Swapping side chains on a minibinder for a HEPN AbiU2-like protein

The target is a HEPN AbiU2-like domain-containing protein from Alphaproteobacteria.

Target sequence: MDNQSTKIAEICECIDHSFGFLVWCDDFARRVDPDDLAFGLARGHELISHATRLHSFLALRKLDDFLSSKTTKADDLVATKLGLDVSEILSGKCFLTSNERQDINKGVAHLTKRLSLDADSEVELKAIVVRSIPIYKRLILELCNLDTSNEAEYWLNKTGKLVQWYNEVLGVAG

Starting binder: MIEVLKEALKQLEKLNKYNDSPVNVSIAYVRFLIDEVEKNPNEKTEKSVRKILEVILHQFSFMVDDDDELIKVLKDFLSQ

The predicted pose of the binder on its target:
């Protein structure tokens, strides 16, 4: 798979992973009362949820680097080097605010020391992901226009379906 | 119960061709279920297993056809 197709697959994976906590772990918490779980499983759920939440933030941070199109290396394939209309994709805004970027960086830097990313953090994962849905749709549309391998095209179609289903999952959670 | 969980794990691993978040998360849950059933085979553990498998079944209703082996395994177990 060429360098462009590899980057497209990586971006699709990041979009998928940014939904990981909200679609799977947070939805789990709305359907299962922790008091009903055996202790070891309640602890396992806490570990999986915390790790998945951090992974979702990391995915958002990687997407922010890609969309910011700031590069110190000529061979980095950021969004503008792929010919994407970043201003249109982002509606003239940044993907993450400076505070969001800083809070995510702090949370990720402490991952190996503590699973301690606080639910009271200024960074709110759901708000970022919901805000990102129209950005994801525009990004996927522009990526579909690039010259890609069949495998990258498969990832784009799969990721597009996931983005379309996100609001449906949130609707069924209530 | 262990045999159902091992079969569910096998089916989840077959679905994990593309390293999808819901498949990876479900694999992690099922591995914790197996470990807990082996350590503490009691009624509360069994109830916990059933609740977690119900959530996995619900989540996979978006991803696979109703005739997928994972769905069949989970529905058969949970109907008991």
């Amino acid at each position: 798979m060429d360098n462009q197709s590899t980057k497209i697959a990586e971006i699709c994976e990041c979009i998928d992973h940014s939904f990981g906590f909200l679609v799977w772990c947070d939805d789990f918490a709305r359907r299962v009362d922790p008091d009903d779980l055996a202790f070891g499983l309640a602890r396992g759920h806490e570990l999986i949820s915390h790790a998945t939440r951090l992974h979702s933030f990391l995915a958002l941070r990687k997407l922010d680097d890609f969309l910011s199109s700031k590069t110190t290396k000529a061979d980095d394939l950021v969004a503008t080097k792929l010919g994407l209309d970043v201003s249109e994709i982002l509606s003239g805004k940044c993907f993450l605010t400076s505070n969001e970027r800083q809070d995510i960086n702090k949370g990720v830097a402490h991952l190996t020391k503590r699973l301690s990313l606080d639910a009271d953090s200024e960074v709110e994962l759901k708000a970022i992901v919901v805000r990102s849905i129209p950005i994801y749709k525009r990004l996927i549309l522009e990526l579909c226009n690039l010259d890609t391998s069949n495998e990258a095209e498969y990832w784009l179609n799969k990721t597009g379906k996931l983005v379309q289903w996100y609001n449906e999952v949130l609707g069924v959670a209530g | 119960m262990i045999e159902v969980l091992k079969e569910a794990l096998k089916q989840l691993e077959k679905l994990n061709k593309y390293n999808d978040s819901p498949v990876n998360v479900s694999i992690a849950y099922v591995r914790f279920l197996i470990d807990e059933v082996e350590k503490n085979p009691n009624e509360k553990t069994e109830k916990s297993v059933r609740k977690i498998l119900e959530v996995i079944l619900h989540q996979f209703s978006f991803m696979v056809d109703d005739d997928d082996e994972l769905i069949k395994v989970l529905k058969d177990f949970l109907s008991q």

Every structure here is computed, and every verdict on binding is inferred from those structures, with nothing measured.

What does E36→L do to the binder in round 1? Prediction: it ranks lower than the parent, the best design so far. In helix 2, E36 lies against the target's G40 and L41. Leucine might seem a natural partner for these, but the variant cannot be placed reliably, which suggests that greasiness alone does not suit this spot.

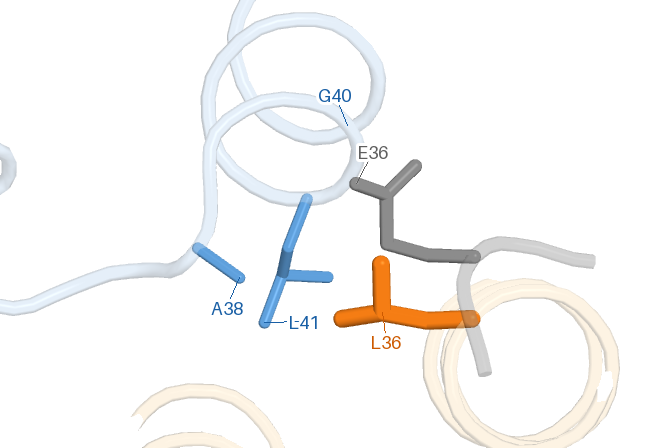
E36→L near target A38, G40 and L41, with the old side chain gray, the new one orange and target residues blue. Each close-up shows one of several predicted models, with close polar atoms joined by dashes; the discussion ignores those that don't recur across predictions.

How does Y18→F + Y29→E + K51→L fare in round 2? Prediction: it is strongly disfavored by the calculation. In the parent, loop residue Y18 rests on target Y154 and W155, Y29 in helix 2 touches F28 and I48 and hydrogen-bonds to H45, and K51 in helix 3 forms a salt bridge with D36. The swaps remove a hydroxyl, put a charge by nonpolar residues and erase the bridging charge. No dependable pose emerges, and any of them could be responsible.

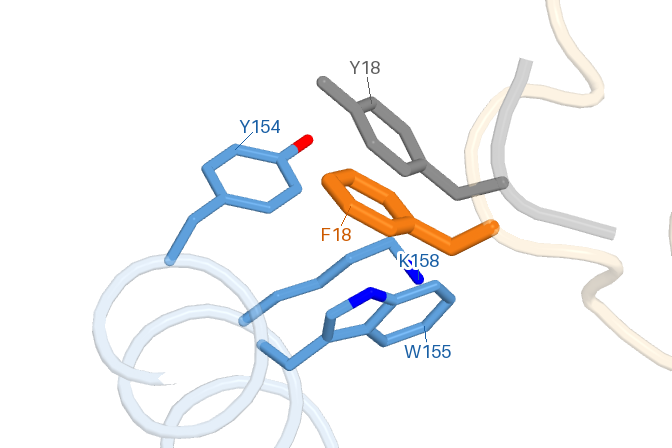
Y18→F, laid onto the parent's pose, with target Y154, W155 and K158.

Is V49→W, in round 3, a useful addition to helix 3? Prediction: the variant is a poorer predicted binder. V49 only grazes target L41, and tryptophan finds no consistent partner. Binder K44 gains backbone hydrogen bonds to target D35 and L37, while binder I52 loses L37. The bulk may disturb its neighbors without adding an interface of its own.

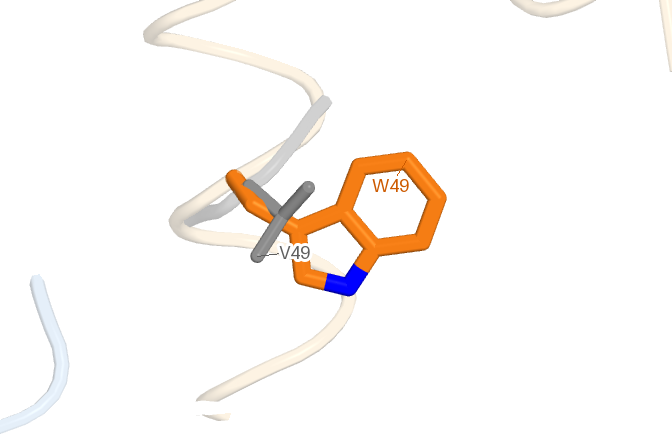
V49→W, with no target residue close enough to draw.

What about P22→Y, early in helix 2, for round 4? Prediction: the ranking is essentially unchanged, and the parent stays. Proline touches target W24, whereas tyrosine touches V23. Binder D20 gains contact with target Y154 and W155 but nears the like-charged E13, and binder S21 loses its hydrogen bond to D16. Gains and losses seem to cancel.

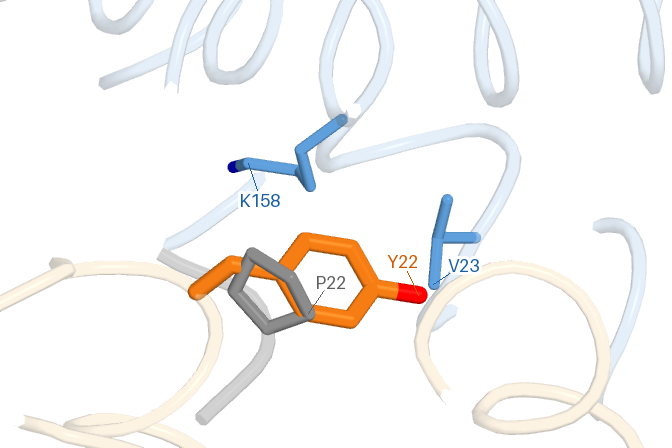
P22→Y by target V23 and K158, with the old binder laid onto the new pose.

Where does round 5, Y18→R + N19→H + L33→K, land? Prediction: it ranks far lower. The swaps replace the ring lying on target Y154 and W155, the loop amide bonded to target E13, and the helix 2 leucine touching target L41. The complex no longer models convincingly. Charges at two nonpolar contacts are a plausible cause, though no swap is isolated.

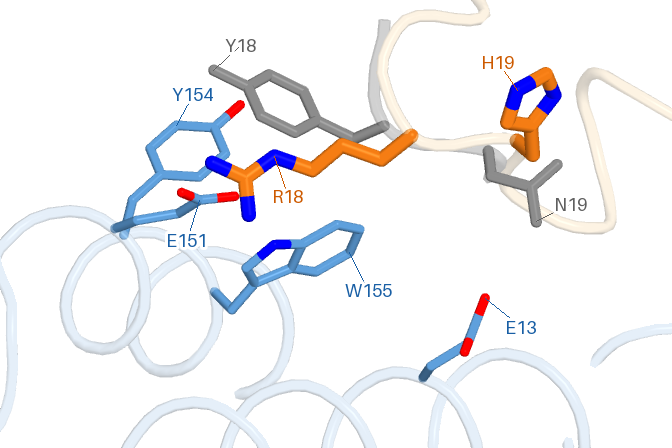
Y18→R and N19→H, laid onto the parent's pose, with target E13, E151, Y154 and W155.

What happens in round 6 with E36→L + K51→Q + I52→L? Prediction: the set is expected to be very harmful. Glutamine cannot keep K51's salt bridge to target D36, and leucine reshapes position 52, where isoleucine fits against target F28, L37 and L41. The pose becomes uncertain. E36→L alone cost less, so one or both helix 3 swaps probably add to the damage.

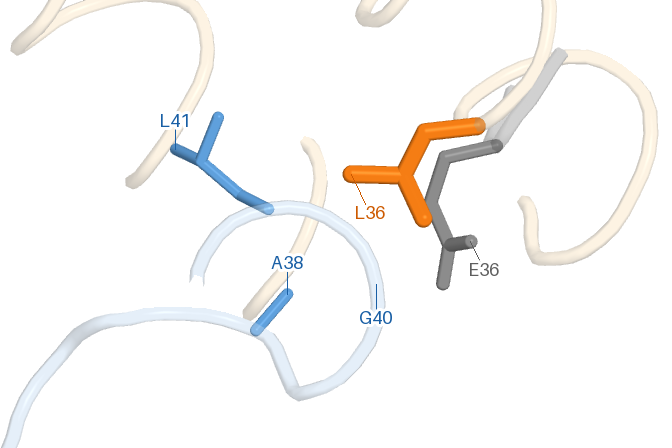
E36→L with target A38, G40 and L41.

Does the binder's loop accept Y18→P in round 7? Prediction: the swap is disfavored by the calculation. Proline takes away the broad ring that meets target Y154 and W155, and it also restricts the backbone. Either effect could explain why no trustworthy pose is found.

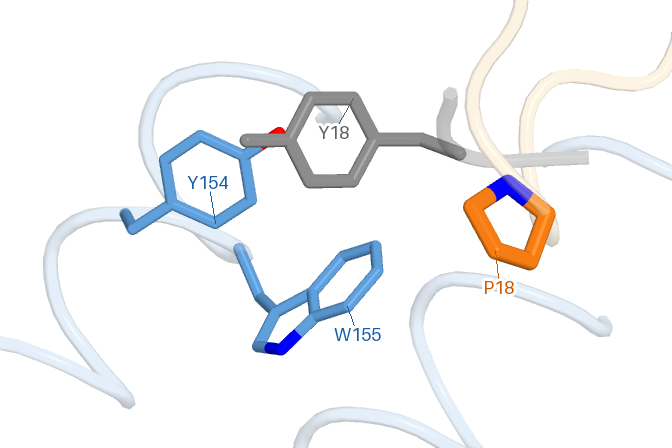
Y18→P beside target Y154 and W155.

And A28→Y + S48→L + Q59→H in round 8? Prediction: this is a much poorer predicted binder. Small A28 in helix 2 touches target I48. In helix 3, S48 hydrogen-bonds to the backbone of target A38, and Q59 to that of W24. The variant has no reliable placement. Crowding and lost hydrogen bonds are both possible, and the blame cannot be divided.

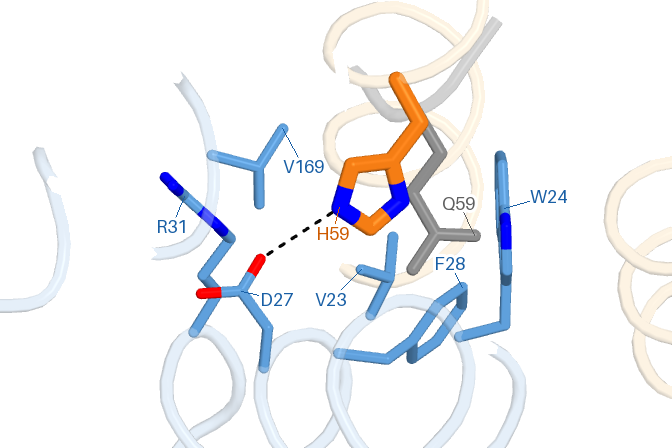
Q59→H among target V23, W24, D27, F28, R31 and V169.

What does S48→V do on its own in round 9? Prediction: the design ranks far lower. Serine nestles against target L37 while its hydroxyl bonds to the A38 backbone. Valine is only a little larger, yet the model cannot settle on a pose. Like leucine before it, valine lacks the hydroxyl, so this position probably wants a small hydrogen-bonding side chain.

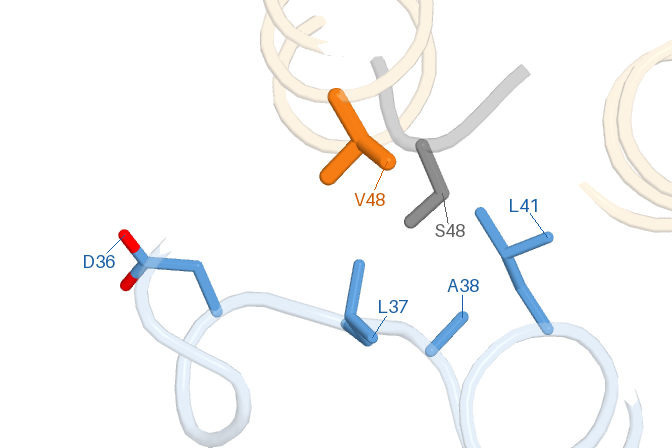
S48→V near target D36, L37, A38 and L41.

How does helix 2 respond to V25→A in round 10? Prediction: the swap is favored by the calculation, and the variant becomes the parent. Valine touches target W24, whereas alanine reaches both W24 and F21. Binder S21 gains contact with target G20 and F21 and a hydrogen bond to the D16 backbone, although binder P22 leaves W24, and A28 and F32 leave I48. The smaller side chain likely lets the start of the helix sit closer.

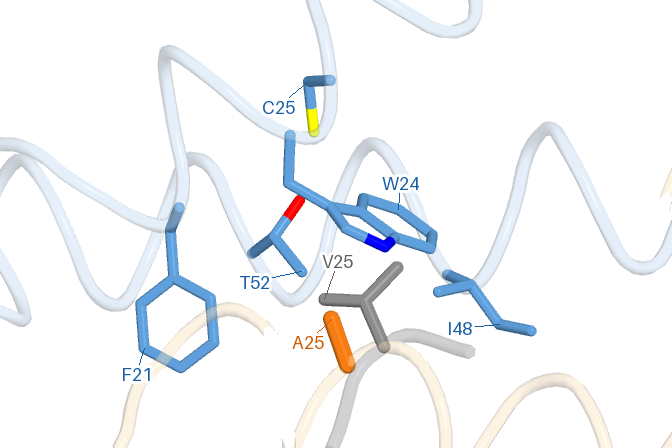
V25→A with target F21, W24, C25, I48 and T52.

What follows from H58→K, in helix 3, in round 11? Prediction: it is expected to be very harmful. In the new parent, H58 lies against target R31 and hydrogen-bonds to both R31 and E168. Lysine could in principle pair with E168, but it brings a positive charge beside R31 and has no ring to lay against it. No credible pose results.

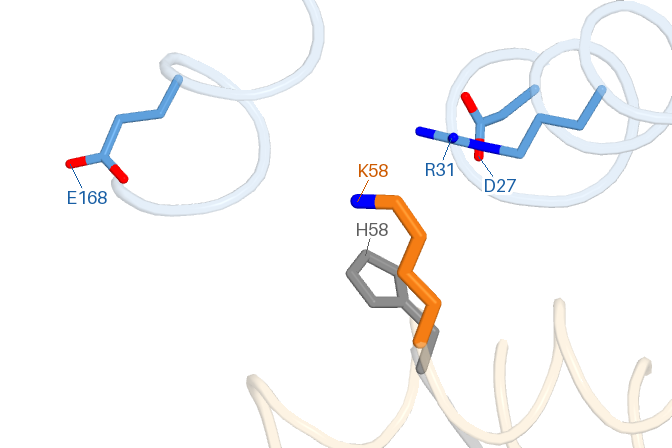
H58→K near target D27, R31 and E168.

And H58→Y at the same position, in round 12? Prediction: it ranks far below the parent. Tyrosine keeps the contact and hydrogen bond with target R31 but drops the bond to E168. Binder A28 and F32 regain target I48, while Y18 loses E151, D20 its bond to Y154, and S21 its bond to the D16 backbone. The larger ring may shift the whole binder, so histidine's compact shape could matter as much as its bonds.

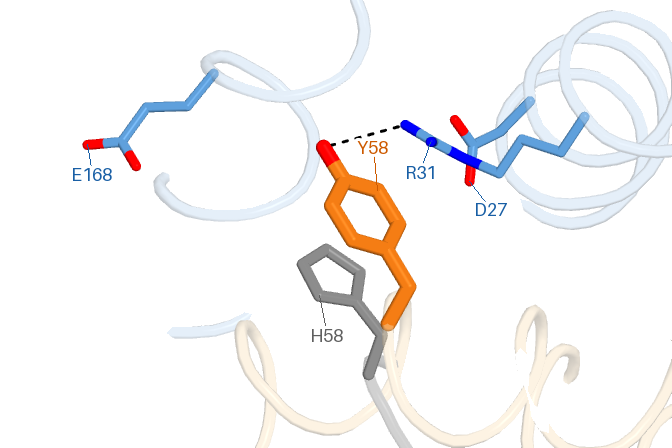
H58→Y near target D27, R31 and E168.

What comes of Y29→H + F62→Y + M63→L in round 13? Prediction: the result is a far better predicted binder, and all three swaps pass into the parent. H29 keeps tyrosine's contacts with target W24, F28, H45 and I48, without the hydrogen bond to H45. In helix 3, Y62 meets target W165 and E168 as phenylalanine did, and L63 stays on W165 while adding a backbone hydrogen bond to K161. Binder P22 gains target G20, A28 gains I48 and K51 gains V32. H58 loses its hydrogen bonds, so these are apparently dispensable here. The contacts do not fully explain so large a gain, and no single swap can take the credit.

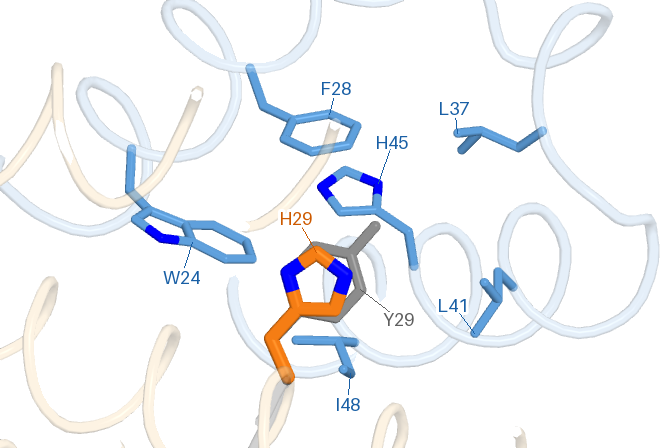
Y29→H among target W24, F28, L37, L41, H45 and I48.

How is Y18→F + E36→R + H58→S received in round 14? Prediction: the calculation strongly disfavors it. Y18, lying on target E151, Y154 and W155, loses its hydroxyl. The charge beside target G40 and L41 is reversed, and the ring against target R31 disappears. The placement becomes unreliable. Each position has been sensitive before, but their shares here are unknown.

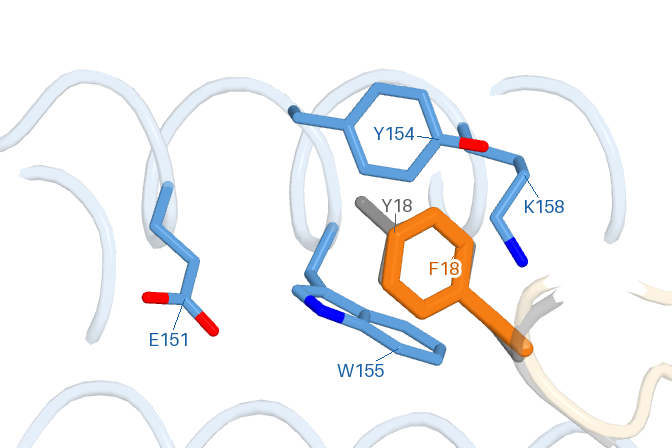
Y18→F with target E151, Y154, W155 and K158.

What do the conservative swaps E36→D + V55→L + Q59→N yield in round 15? Prediction: the variant ranks much lower. D36 gains hydrogen bonds to the backbone of target G40 and L41, and L55 keeps valine's contacts with F28 and R31. N59 still touches target W165 but loses glutamine's bonds to W24 and D27, while binder Y18 and D20 lose E151 and Y154, respectively. Asparagine may simply be too short, though it is not tested alone.

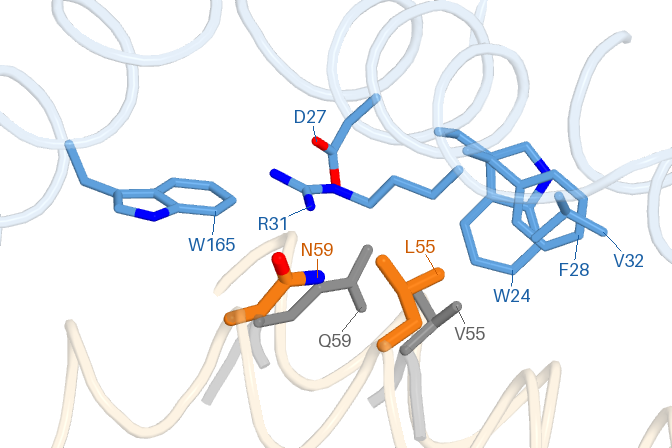
Q59→N and V55→L with target W24, D27, F28, R31, V32 and W165.

The best design overall comes from round 13 and carries V25→A + Y29→H + F62→Y + M63→L. It ranks far above the start, and its interface is modelled with confidence.

Final binder: MIEVLKEALKQLEKLNKYNDSPVNASIAHVRFLIDEVEKNPNEKTEKSVRKILEVILHQFSYLVDDDDELIKVLKDFLSQ

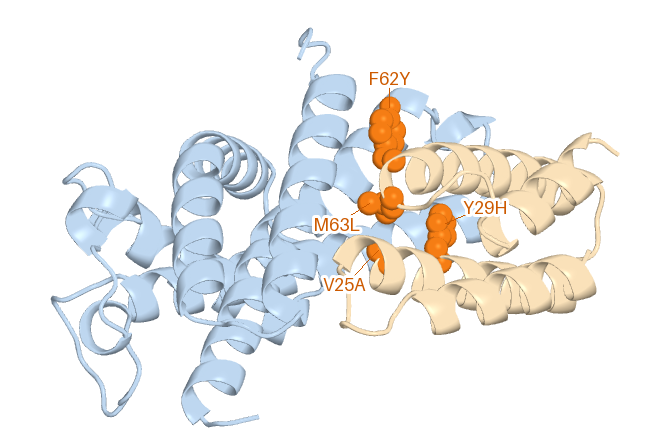
The whole final complex, with the target pale blue, the binder pale orange and side chains that differ from the start as orange spheres.

What, then, does this target want? In the binder's loop, the predictions favor tyrosine at 18 against target Y154 and W155, alongside N19 and D20, which bond to E13 and K158. In helix 2, they favor small residues, S21 and A25, near target F21, and a ring at 29 against W24, F28, H45 and I48. The best design also keeps F32, L33 and glutamate at 36 by target L41.

In helix 3, the predictions favor serine at 48 for the target's A38 backbone, branched nonpolar I52 and V55 against F28, histidine at 58 beside R31, and glutamine at 59 to reach W24 and D27. Y62 and L63 cover target W165, and are supported only as a set with H29.

The calculations advise against proline at 18, leucine at 36, valine at 48, tryptophan at 49, and lysine or tyrosine at 58. Overall, they favor close-fitting side chains over added bulk.